Sequence edits in a minibinder against Protocadherin-10

The target was a cadherin domain of human Protocadherin-10.

Target sequence: SQPVYDVYVTENNVPGAYIYAVSATDRDEGANAQLAYSILECQIQGMSVFTYVSINSENGYLYALRSFDYEQLKDFSFQVEARDAGSPQALAGNATVNILIVDQNDNAPAI

Starting binder sequence: HSLLTITIKHPNFTLIIIFEILGKGKVRIIHVRIYAGNGVTPEEVEKAKDKAIKKAKKEAKKQ

The predicted pose of the binder on its target:
């Protein structure tokens, strides 16, 4: 029942650029607890996921920390968790994020 | 078990969300796909997500 996000990022991206927001969709200001977002540790090609992406804990915005190269990495996946800011031990949910790197030259003229 | 797909097209990105309809105007996001180009901002994406949810809830009320 957890959502899955498929995020397509063209290779040779600018490091540090915003790529997507996995933030909660409910903007009801009067009733809802604020959520805190974090990425669950995992390894991507033997390196921590934290070398590839970061998340803003307050709003769920994801940023690429490095330029991706389609020839070296076609895709990778990680989980994001959200917890109630007023009760950090109370898990509100998880989501799976799939980053799919797009080849910049997939229609190169030298066919 | 009913699914609803909402697509929001914007010059800088395309957002596709698949909702599960839970009945009585309630929905749950089960899949999000986004194709983002250069210059996409968090504010634009957030507005599109809100629009998609509003549309999905309106459609879910018809069931």
């Amino acid at each position: 029942s957890q959502p899955v996000y498929d995020v397509y990022v063209t290779e040779n991206n600018v490091p540090g650029a915003y790529i997507y927001a996995v933030s909660a969709t409910d903007r009801d200001e009067g009733a809802n607890a604020q959520l805190a977002y974090s990425i669950l540790e995992c390894q991507i090609q033997g390196m921590s996921v934290f070398t590839y992406v970061s998340i803003n804990s307050e709003n769920g915005y994801l940023y690429a920390l490095r330029s991706f190269d389609y020839e070296q990495l076609k895709d990778f996946s990680f989980q994001v968790e959200a917890r109630d800011a007023g009760s950090p031990q109370a898990l509100a949910g998880n989501a799976t994020v799939n980053i799919l790197i797009v080849d910049q030259n997939d229609n190169a003229p030298a066919i | 078990h009913s699914l609803l797909t909402i697509t929001i097209k914007h010059p800088n990105f395309t957002l596709i969300i698949i909702f599960e309809i839970l009945g009585k105007g309630k929905v749950r996001i089960i899949h999000v796909r986004i194709y983002a180009g250069n210059g996409v901002t968090p504010e634009e994406v957030e507005k599109a997500k809100d629009k998609a949810i509003k549309k999905a809830k309106k459609e879910a009320k018809k069931q």

All structures and changes in binding described here were predicted by computer, and none was measured in the laboratory.

(1) The first design carried I34R, in the binder's third strand. I34 formed backbone hydrogen bonds with target D6 and Y8, and its side chain lay against target V7 and Y20. The design ranked lower than the starting sequence, which remained the running best. No reliable bound arrangement was obtained. A long, charged side chain was probably a poor match for the nonpolar surface that isoleucine had covered.

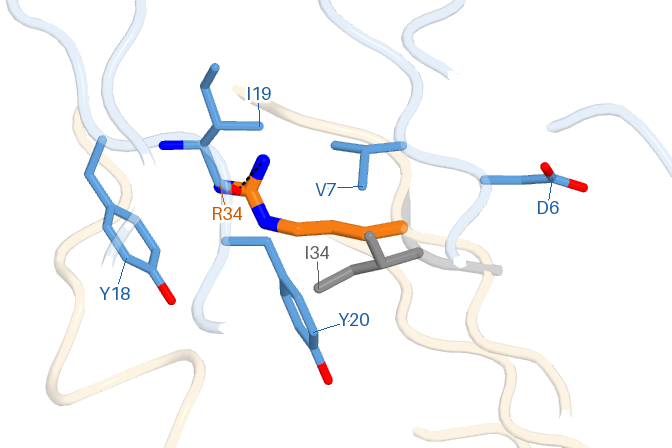
The I34R edit near target D6, V7, Y18, I19 and Y20, with the old side chain in gray, the new one in orange and target residues in blue. The close-ups each come from a single predicted structure, whose polar contacts are dashed; the text goes by what most predictions agree on, which may be fewer bonds.

(2) V45A shortened a side chain on the binder's helix that rested on target Y18 and Y20. This design was predicted to bind far better and became the running best. A45 still touched both tyrosines. Binder L15 now reached target Y20 and binder A36 formed a backbone hydrogen bond with target Y8, while binder K49 lost its bond to the backbone of target A21. The smaller residue may have let the helix settle against the aromatic rings and the strand pairing extend.

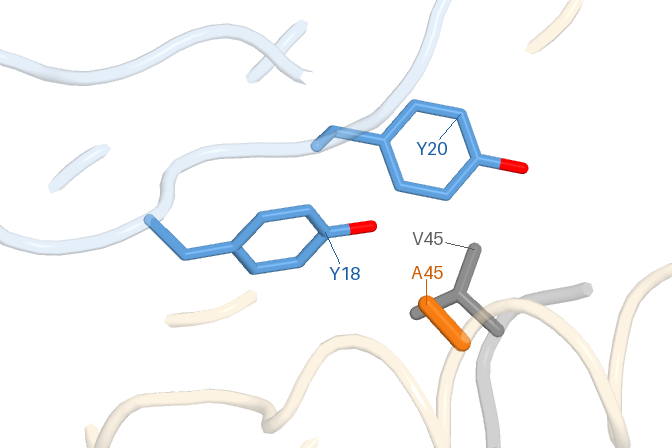
The V45A edit with target Y18 and Y20.

(3) V32I and R33A were made together in the third strand. V32 paired through its backbone with target V4 and D6 and touched target Y5 and Y20; R33 lay against target D6 and Y8, forming a salt bridge with the aspartate. The ranking was essentially unchanged, and neither edit was kept. I32 retained the contacts of valine, whereas A33 only grazed its former partners. Binder R28 gained a salt bridge to target D28 and binder I29 met target D26, but binder L15 left target Y20 and binder A45 left target Y18. These gains and losses may have offset each other.

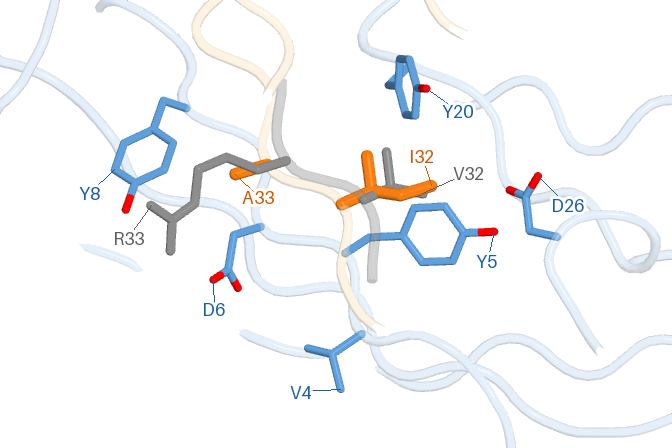
The V32I and R33A edits with target V4, Y5, D6, Y8, Y20 and D26.

(4) The next design combined G37L, in the loop after the third strand, with P42I, in the helix. G37 had only marginal contact with target Y8 and T10, and P42 sat against target Y18 and Y61. The pair ranked higher, and both edits were carried forward. L37 packed against target Y8 and V102 and made a backbone hydrogen bond to target T10, while I42 kept the partners of proline. Fuller coverage of nonpolar surface was a plausible cause, although this design alone could not divide the credit.

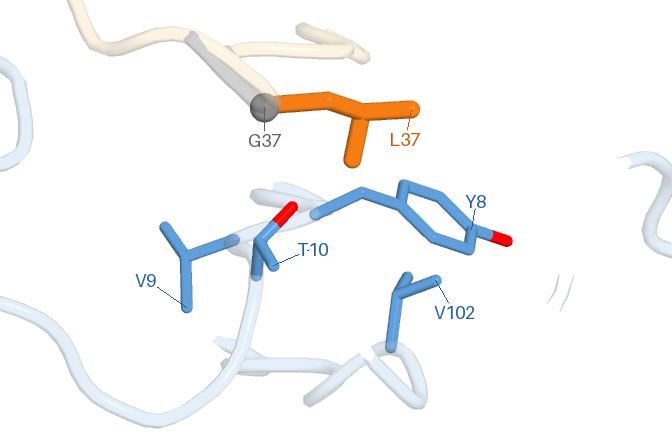
The G37L edit with target Y8, V9, T10 and V102.

(5) I42P restored the original proline where isoleucine touched target Y18 and Y61, leaving binder L37 in place. The design was predicted to bind worse, so I42 stayed. P42 contacted the same tyrosines. Binder R33 no longer lay against target Y8, although binder I29 and K49 gained contacts with target D26, as did binder K57 with target E29. The reversal indicated that isoleucine contributed in its own right, perhaps because its branched side chain fitted the aromatic surface better than the compact proline ring.

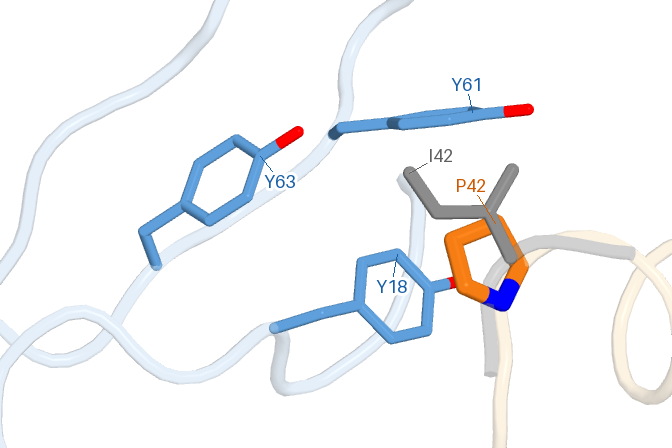
The I42P edit with target Y18, Y61 and Y63.

(6) Two helix edits, E46D and K57N, were introduced together. E46 lay at the edge of contact with target A21 and Y61, and K57 formed a salt bridge with target D28. Predicted binding stayed about level, and design 4 remained the running best. D46 formed a hydrogen bond to target Y61, and N57 to target E29. Binder L22 reached target R27, and binder R28 touched target S1 but also approached the like charge of target R27; binder A45 lost contact with target Y18. Exchanging one set of polar contacts for another appeared to bring no net benefit.

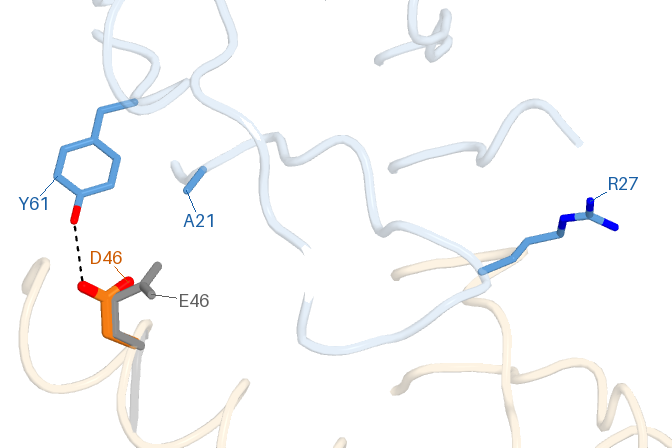
The E46D edit with target A21, R27 and Y61.

(7) A45V and E46Y enlarged adjacent helix residues. A45 rested on target Y18 and Y20, while E46 only brushed target A21 and Y61. This design ranked far lower and was discarded. The binder could not be placed on the target with confidence. The result was consistent with design 2, in which alanine outranked valine at position 45, and suggested crowding between helix and target, but the bulky Y46 may also have contributed.

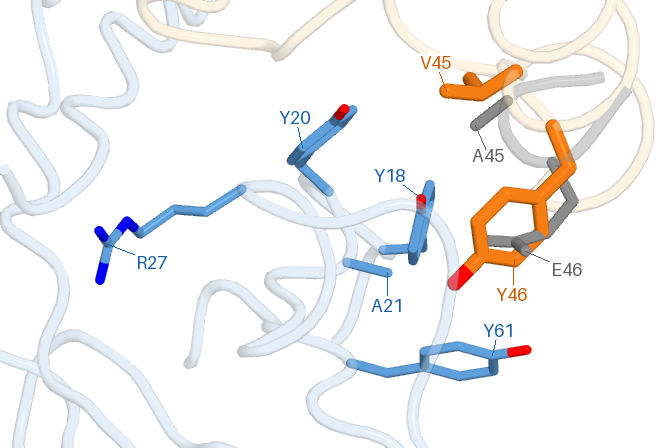
The A45V and E46Y edits with target Y18, Y20, A21, R27 and Y61.

(8) Y35F removed the hydroxyl group from a third-strand tyrosine that lay against target Y8. The design was predicted to bind far worse, and Y35 was retained. F35 still touched target Y8, but the binder shifted. Along the strand, binder V32, R33 and I34 lost their packing with target Y20, Y8 and V7, respectively; on the helix, binder K49 met target Y20 and binder K57 formed a salt bridge with target E29. Looser strand packing may have accounted for the drop, though the contacts did not reveal why the hydroxyl mattered.

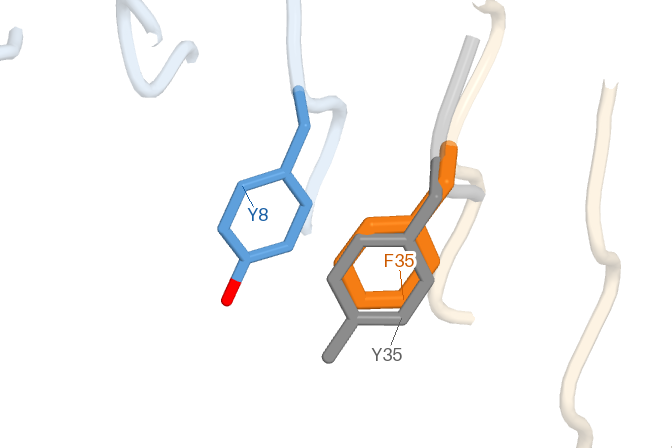
The Y35F edit with target Y8.

(9) L15I, in the second strand, was paired with I30M, in the third. In the running best, L15 made only glancing contact with target Y20, and I30 was hydrogen bonded to target V4 through the backbones. The combination ranked far lower and was not kept. I15 packed against target Y20, and M30 preserved the backbone bond. Binder K26 and V27 gained contacts with the target loop at D28 and E29, while binder V32 parted from target Y20 and binder L37 from target Y8. The new loop contacts apparently did not compensate for the lost packing, and the effects of the two edits could not be separated.

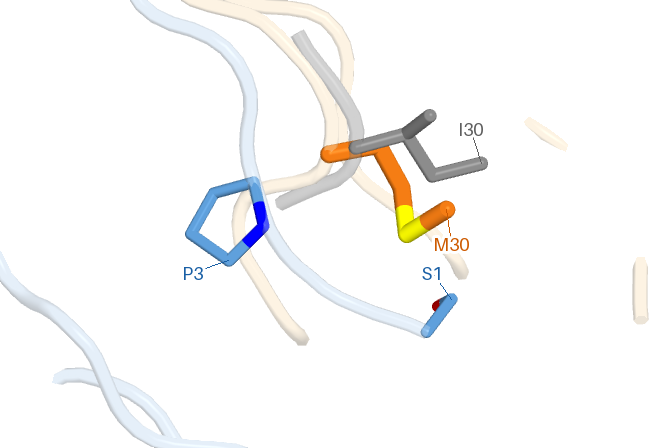
The I30M edit with target S1 and P3.

(10) V32I was next made alone, adding a carbon to the strand residue that paired with target V4 and D6 and touched target Y5 and Y20. Predicted binding was far worse, leaving the running best unchanged. No dependable model of the complex emerged. The larger side chain may have crowded the paired strands. Because the same edit was tolerated in design 3, alongside R33A and before L37 and I42 were introduced, any such crowding would have depended on the surrounding sequence.

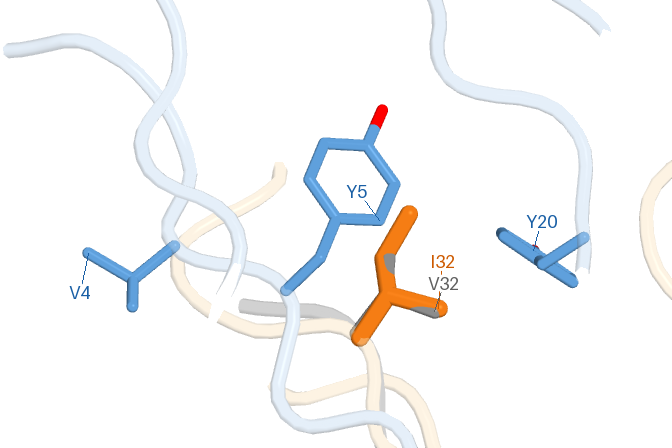
The V32I edit with target V4, Y5 and Y20.

(11) H31R replaced a third-strand histidine that touched target V4 and formed a hydrogen bond to target D6. The design ranked lower, and the histidine stayed. R31 lay against both residues and formed a salt bridge with target D6. Further salt bridges joined binder R28 to target D26 and binder K49 to target E29. However, binder E46 came near the like charge of target E29, and binder V32 and R33 lost their packing with target Y20 and Y8, respectively. The added charge pairs seemed to be worth less than the fit that was disturbed.

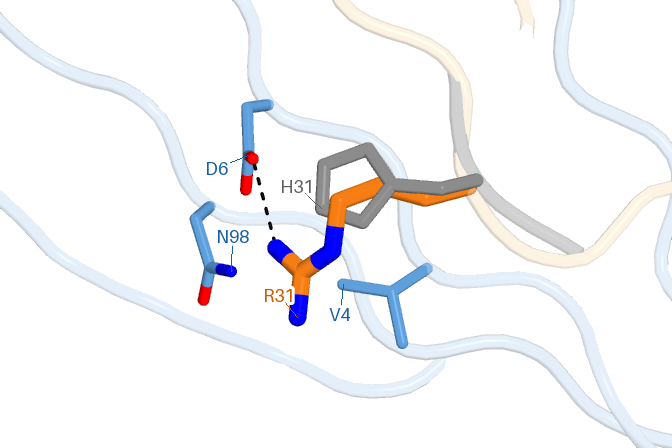
The H31R edit with target V4, D6 and N98.

(12) R33A and I42A trimmed one side chain on the strand and one on the helix. R33 had a salt bridge to target D6 and also lay against target Y8, while I42 covered target Y18 and Y61. The design was predicted to bind far worse and was set aside. Its position on the target was too uncertain to assign contacts. Since R33A had been tolerated in design 3, the loss of nonpolar bulk at position 42, or the weakening of both sites at once, was the likelier explanation, though neither edit was tested alone.

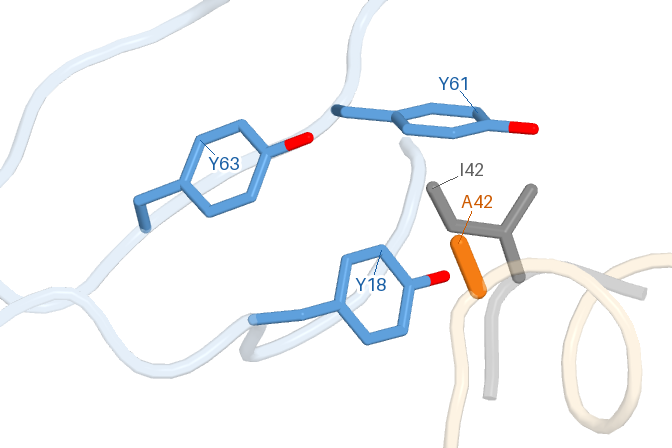
The I42A edit with target Y18, Y61 and Y63.

(13) D50Q neutralized a helix aspartate that formed a salt bridge with target R27. It ranked far lower than the running best, so D50 was kept. Q50 had no consistent contact with the target. Binder F13 and K49 moved onto target Y20 as binder V32 left it, and binder R28 touched target S1. The negative charge may have helped to hold the helix in an orientation that suited the rest of the interface.

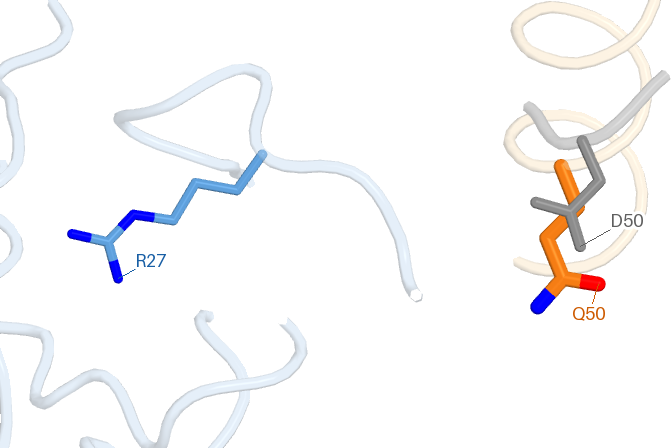
The D50Q edit with target R27.

(14) V40I lengthened a residue in the loop before the helix, where valine touched target Y18. The design was predicted to bind slightly better and became the running best. I40 remained against target Y18, and binder R28 gained a salt bridge to target D26. The loop probably had room for an extra carbon over the aromatic ring, although the small gain could also have come from the distant charge pair.

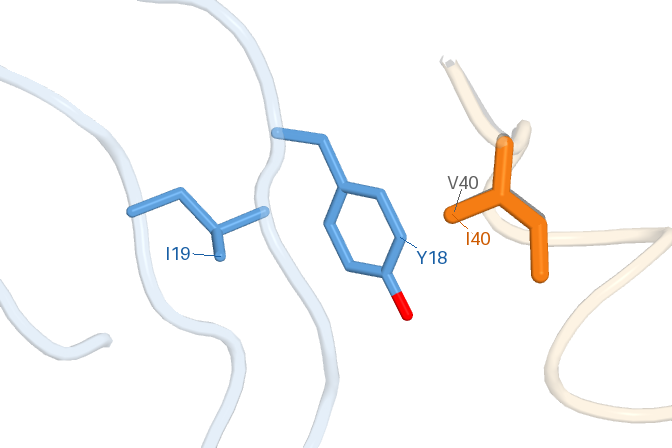
The V40I edit with target Y18 and I19.

(15) Y35F was made again, now in the binder carrying I40, where Y35 still rested on target Y8. The design ranked lower and was not adopted. F35 kept the contact with target Y8. Binder R28 gave up its packing and salt bridge with target D26 and touched target S1, while binder I29 and V32 met target P3. As in design 8, the contacts changed away from the edited residue, suggesting an indirect effect on how the binder sat, but the role of the hydroxyl remained unexplained.

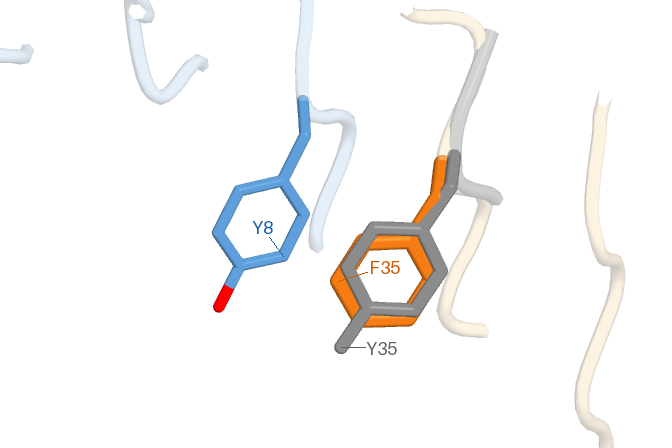
The Y35F edit beside target Y8.

The best design overall was design 14, which carried G37L, V40I, P42I and V45A. It was predicted to bind far better than the starting binder, and its interface was modelled with confidence.

Final binder sequence: HSLLTITIKHPNFTLIIIFEILGKGKVRIIHVRIYALNGITIEEAEKAKDKAIKKAKKEAKKQ

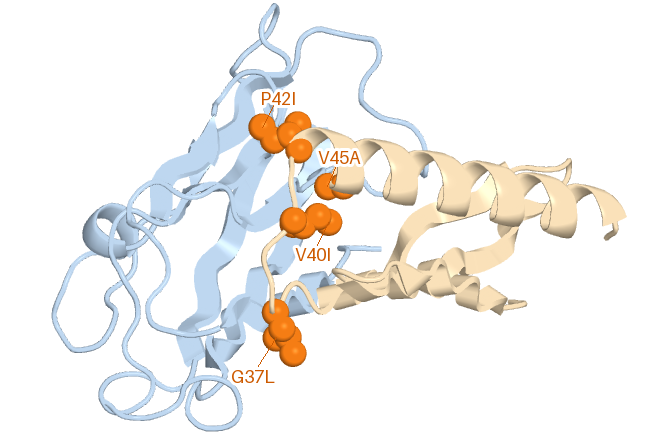
The whole final complex, with the target in pale blue, the binder in pale orange and the side chains that differ from the start as orange spheres.

The predictions favored a binder whose third strand and following loop paired with the target backbone at V4, D6 and Y8, through binder I30, V32, I34 and A36. Along this stretch, the preferred binder side chains were histidine at 31 beside target D6, valine at 32 against target Y5, a nonpolar isoleucine at 34 against target V7 and Y20, and tyrosine at 35 against target Y8. Binder R33 supplied a salt bridge to target D6, although it was dispensable in one context, and binder L37 extended the nonpolar contact to target V102.

The predictions also favored nonpolar side chains of well-matched size over target Y18, Y20 and Y61: a small alanine at binder position 45, isoleucine at 42 and, by a slight margin, isoleucine at 40. Aspartate was preferred to glutamine at binder position 50, even though its salt bridge to target R27 was not among the final contacts. The binder changes to avoid, by these predictions, were arginine at 31 or 34, added bulk at 45, isoleucine alone at 32, and removal of the hydroxyl at 35. New contacts with the target loop from D26 to E29 appeared in several lower-ranked designs and seemed a poor substitute for close packing along the strand and over the tyrosines.